Tuning a minibinder against an ArnR1-like winged helix-turn-helix protein

The starting design is a 66-residue minibinder that rests its first and third helices against a helix and a loop of its target, an ArnR1-like winged helix-turn-helix domain-containing protein.

Target sequence, possibly one domain of the protein: MKELDDLIEAEEIVLFMACQVLNYSLTARVPKKRITNKIRDMRPKYLRNAFKSLVSNGFLILHPSGRNPTYQLTRKGMKAGTILYNRKFGL

Starting binder: DDESRREARRALRALIAAFDRDDADEVARVAERIQASGEMDPDIKRTLLRMATGFIRQVEREERRQ

Predicted starting complex, target first:
């Protein structure tokens, strides 16, 4: 199972943006498009694979909901996102 | 400015350490220091407090399920 340091750039970008959209909440759920609308210039295959990887490695929870599945942060995902925030803003 | 950044860095590092230990009481103590800060940039303060609040609420929810 991957840890934060095992993530590729596409996975880090998706996780970081998920944290921003979800405001680091561990209860909120949003559709994939709420996250992907914030990500520019990433090919759909990379986005799809990144979401699959983040779910399978325990950073996100996928909630199936008919035609509109939603995503939620796990504790692991939120912790990793705080480290990514630290890296991005030079703290 | 530099003092605001140093304070934010210390607070974020303290949150990360407390999260790693699953120590909700320490997260709350760090959050109190963040809230009381006069030096920290308000946008950074709000983000760090959201992180702390999300963690504490998750721990409380898990305790209720026991």

From binder helix 1, L12, I16 and F19 lie along target residues M78 to L91. From helix 3, M51 nestles among target Y24, T82 and Y85. Binder D22 forms salt bridges with target R75 and K79, and binder E62 also pairs with that arginine.

All structures and outcomes here are computed, not measured, and reflect how a model judges each variant's interface. Each candidate makes replacements in the baseline, the best binder so far.

1. Q: F19 in helix 1 contacts target M78, K79 and T82, while M51 in helix 3 contacts target Y24, T82 and Y85. What do F19H and M51R do together? A: The pair is predicted to be deleterious and is dropped. The model cannot place the binder reliably, perhaps because both side chains become more polar in largely nonpolar surroundings.

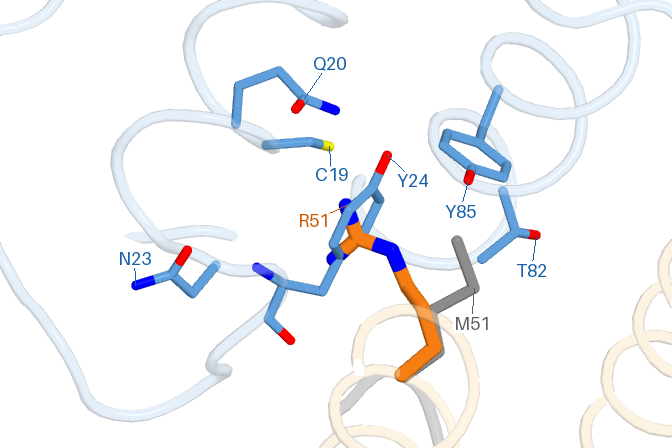
M51R laid onto the earlier design's pose near target N23, Y24, T82 and Y85, with the old side chain gray, the new one orange and target residues blue. In every panel, a dashed line is a polar contact in that particular model; the text follows the consensus of the predictions, so the two can differ.

2. Q: V30 in helix 2 makes no lasting target contact, and R50 in helix 3 hydrogen-bonds to target N23. How do V30I and R50N fare? A: They come out far ahead in the prediction and enter the baseline. I30 stays off the interface, N50 touches target N23 without the hydrogen bond, and binder T47 gains contact with target Y24. A shorter residue 50 may let the helix settle against the loop, but neither replacement can be credited alone.

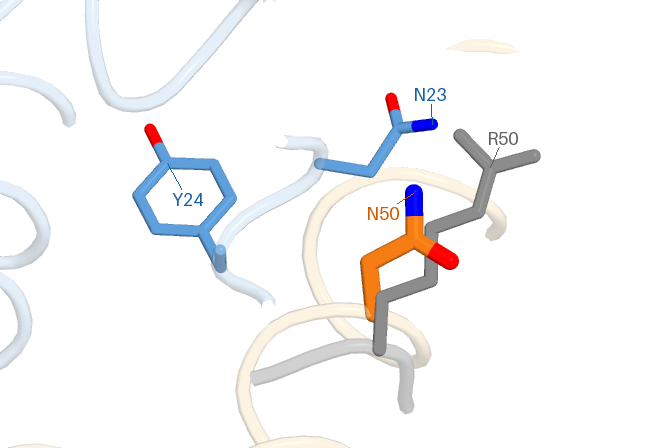
R50N beside target N23 and Y24.

3. Q: R13 in helix 1 only grazes target L91. What follows from R13F? A: It is expected to hurt, so R13 stays. The ring just brushes target N86, which binder I16 stops touching, while binder R9 gains a hydrogen bond to the backbone of target L91. The ring may disturb its neighbors while burying little itself.

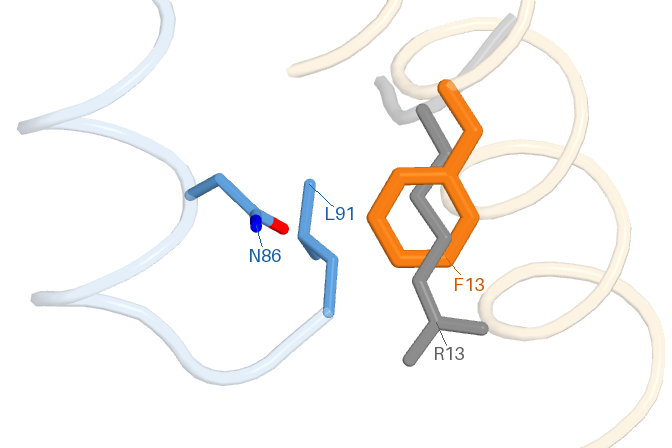
R13F with target N86 and L91.

4. Q: E62 in helix 3 forms a salt bridge with target R75. What is the effect of E62M? A: The candidate falls behind in the prediction and is set aside. Methionine hardly reaches the arginine. New contacts from binder Q58 to target R75 and from binder R9 to the backbone of target G90 apparently cannot repay the lost charge pair.

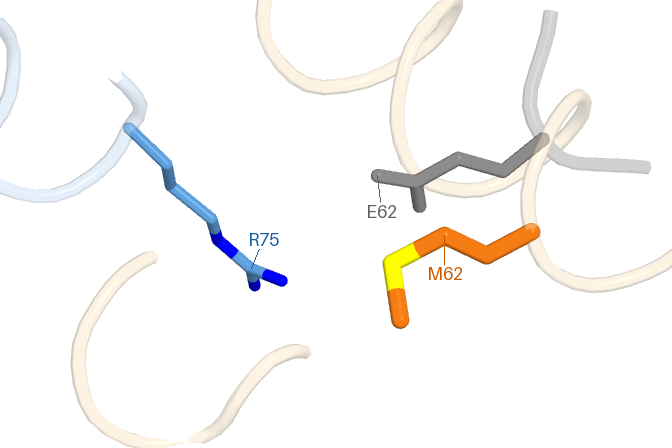
E62M next to target R75.

5. Q: In helix 3, F55 leans on target M78 and E62 pairs with target R75. What about F55Q with E62Q? A: This is predicted to be strongly deleterious, and neither is kept. No dependable arrangement emerges, plausibly because a hydrophobic contact and a salt bridge disappear together.

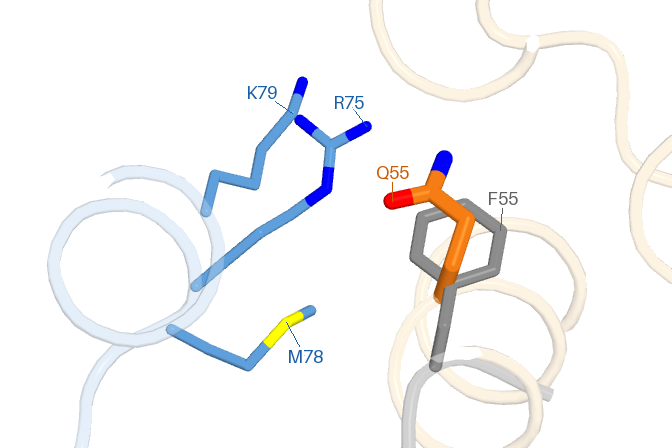
F55Q near target R75, M78 and K79.

6. Q: R9 in helix 1 lies against target L91. How does R9V compare? A: It comes out behind in the prediction, leaving R9 in place. Valine touches target G90 instead, and may be too short to cover the end of the target chain as well.

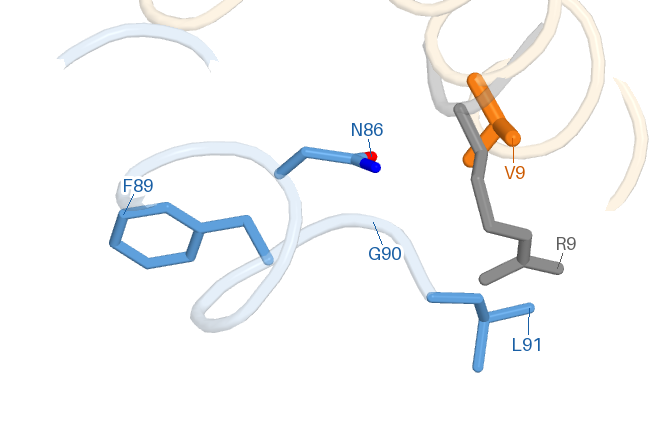
R9V with target N86, F89, G90 and L91.

7. Q: L12 in helix 1 meets target Y85 and N86. What does L12I do? A: It is predicted to be beneficial and joins the baseline. Isoleucine keeps both contacts and adds target T82. Branching closer to the backbone probably fits this surface better while preserving hydrophobic character.

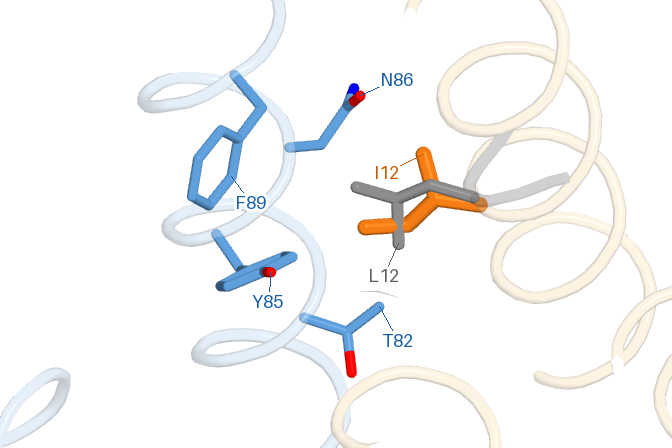
L12I among target T82, Y85, N86 and F89.

8. Q: M51 in helix 3 sits among target Y24, T82 and Y85. What happens with M51W? A: It is expected to hurt badly, so methionine remains. The model finds no convincing placement. A bulky, rigid indole likely cannot fit where flexible methionine does.

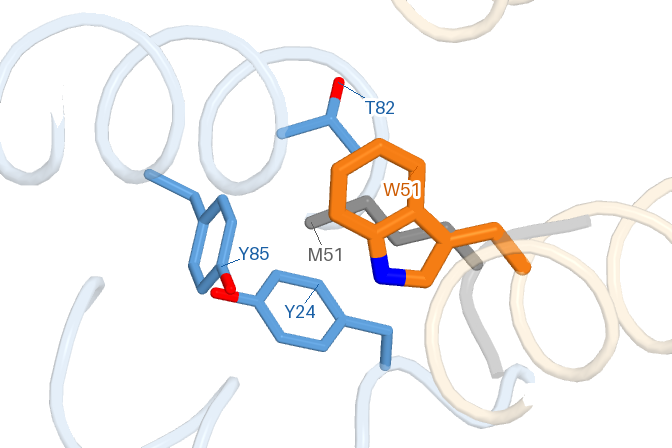
M51W with target Y24, T82 and Y85.

9. Q: In helix 1, I16 contacts target T82, I83 and N86, and F19 contacts target M78, K79 and T82. Where do I16S and F19E lead? A: The prediction puts them far behind, and both are discarded. The binder's position becomes uncertain, presumably because serine and glutamate strip hydrophobic cover from the target helix.

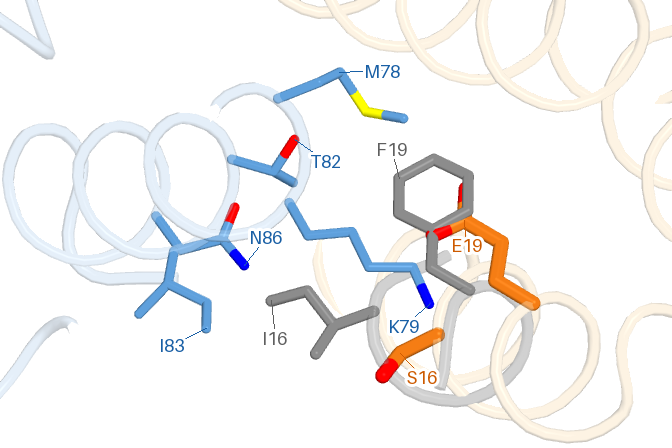
F19E and I16S along target M78, K79, T82, I83 and N86.

10. Q: Q58 in helix 3 touches target L26. How does Q58D fare? A: It is expected to help greatly and is carried forward. Aspartate keeps that contact and forms a salt bridge with target R75, which binder F55 now also touches. A short acidic side chain seems to suit this basic patch, though charge and improved packing may both contribute.

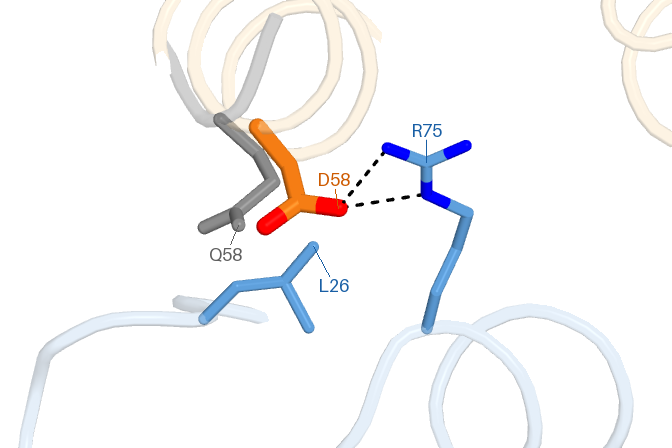
Q58D beside target L26 and R75.

11. Q: R13 in helix 1 now skims target N86, and G38 lies in a binder loop, off the interface. What comes of R13N with G38T? A: The pair is predicted to be neutral, and the baseline stands. N13 hydrogen-bonds to target N86, while T38 finds no partner. An exposed hydrogen bond may offer little over one to water.

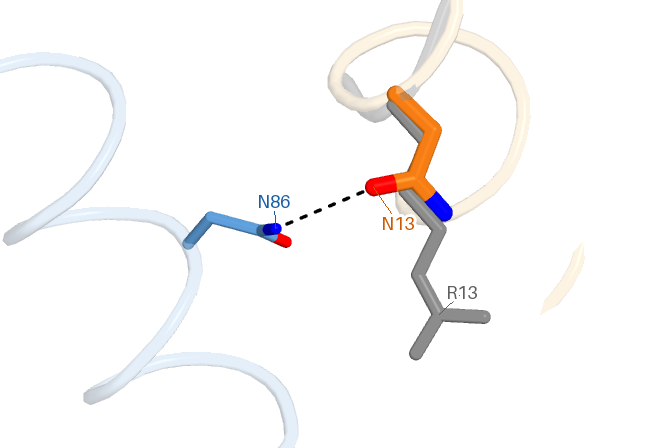
R13N next to target N86.

12. Q: F19 in helix 1 covers target M78, K79 and T82, with a backbone hydrogen bond to that lysine. What does F19K do? A: It is predicted to be deleterious and is not adopted. The binder shifts, putting K19 against target L26 and near the like charge of target R75. Binder I12 loses its contacts, while binder R5 and A8 reach target L91 and binder D20 pairs with target R75. Lysine probably cannot anchor the helix as the ring does.

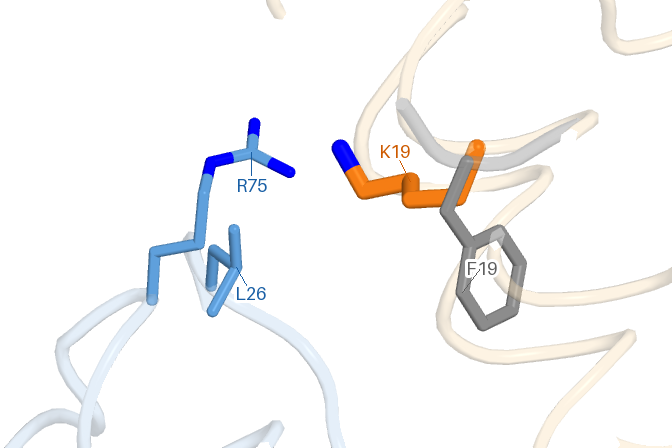
F19K near target L26 and R75, with the old binder laid onto the new pose.

13. Q: In helix 3, I44 touches target F89 and M51 meets target Y24, T82 and Y85. How about I44V with M51Q? A: This candidate comes out far behind in the prediction and is dropped. No trustworthy complex is modelled. Glutamine is close to methionine in size, so its polarity is a plausible cause, though this pair does not isolate it.

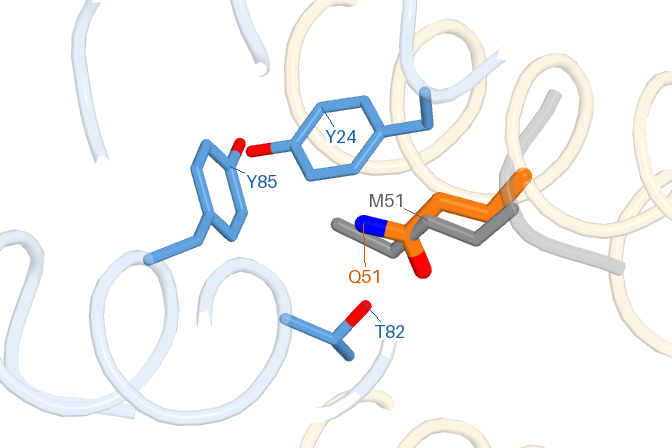
M51Q among target Y24, T82 and Y85.

14. Q: Binder F19 rests on target M78, K79 and T82, and binder D58 engages target L26 and R75. What results from F19L with D58E? A: The prediction is about level, so the baseline is unchanged. Leucine still covers target M78 and T82 and keeps the backbone hydrogen bond, suggesting that another hydrophobic residue can serve. Glutamate touches target L26 but loses the salt bridge, and the contacts do not explain why no cost shows.

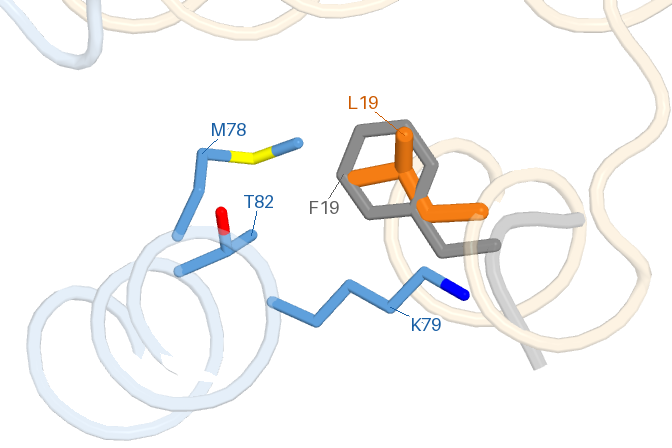
F19L with target M78, K79 and T82.

15. Q: D1 at the binder's tip has no regular target partner, and G54 in helix 3 scarcely reaches target Y24 and L26. What do D1S and G54N bring? A: They are expected to help, and both are kept. N54 hydrogen-bonds to the backbone of target N23 and Y24 and lies against target Y24 and S25. S1 remains uninvolved, so the amide reaching the loop is the likelier cause, though it is not tested alone.

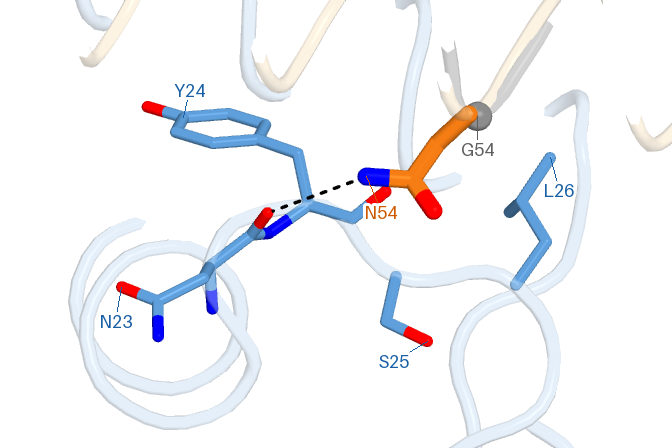
G54N beside target N23, Y24, S25 and L26.

16. Q: M40 sits in a binder loop without lasting target contact, and I44 in helix 3 touches target F89. How do M40I and I44V compare? A: They are predicted to be neutral and are not retained. I40 stays clear, V44 still reaches target F89, and binder I12 trades target T82 for F89. A smaller hydrophobic residue seems adequate at 44, which points to M51Q as the trouble in candidate 13.

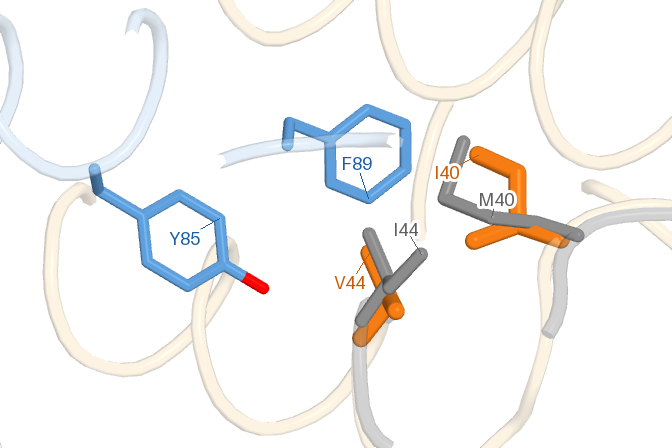
I44V and M40I, shown with target Y85 and F89.

17. Q: I12 in helix 1 fits against target T82, Y85 and N86. What is the effect of I12R? A: It is expected to hurt severely, so isoleucine stays. The model settles on no reliable binding position, probably because a long, charged side chain is hard to bury here.

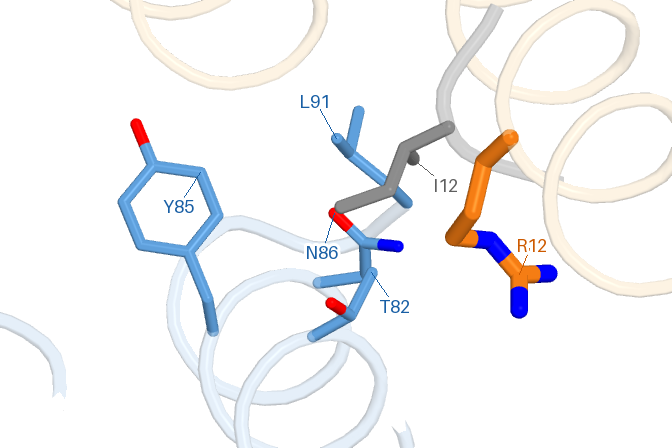
I12R with target T82, Y85, N86 and L91.

The best design is candidate 15, which carries D1S, L12I, V30I, R50N, G54N and Q58D. It comes out far ahead of the start in the prediction, with a confidently modelled interface.

Final binder: SDESRREARRAIRALIAAFDRDDADEVARIAERIQASGEMDPDIKRTLLNMATNFIRDVEREERRQ

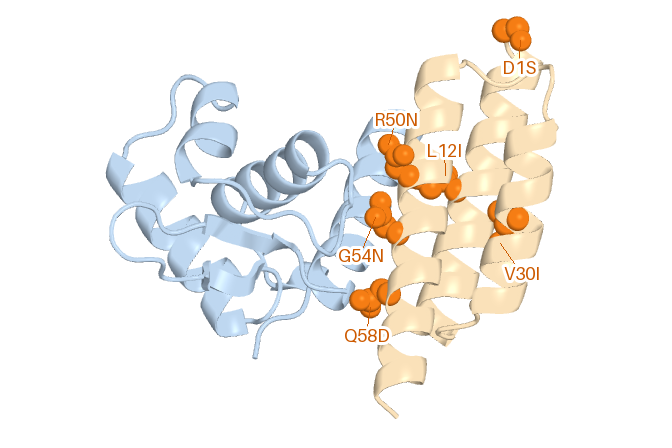
The final complex, with the target pale blue, the binder pale orange and side chains that differ from the start as orange spheres.

Against this target, the predictions favor a hydrophobic center built from binder positions 12, 16, 19, 51 and 55. Isoleucine suits 12, phenylalanine or perhaps leucine suits 19, and methionine suits 51. Support for I16 and F55 comes only from their contacts and from paired replacements.

Around that center, they favor acidic residues facing target R75, especially D58 and E62. They also favor asparagines at 50 and 54 beside the target loop, although each arrives with a second replacement. Arginine is preferred to valine at 9, and either isoleucine or valine serves at 44. The predictions argue against charged or polar side chains in the center, bulky rings at 13 or 51, and removing the charge at 62.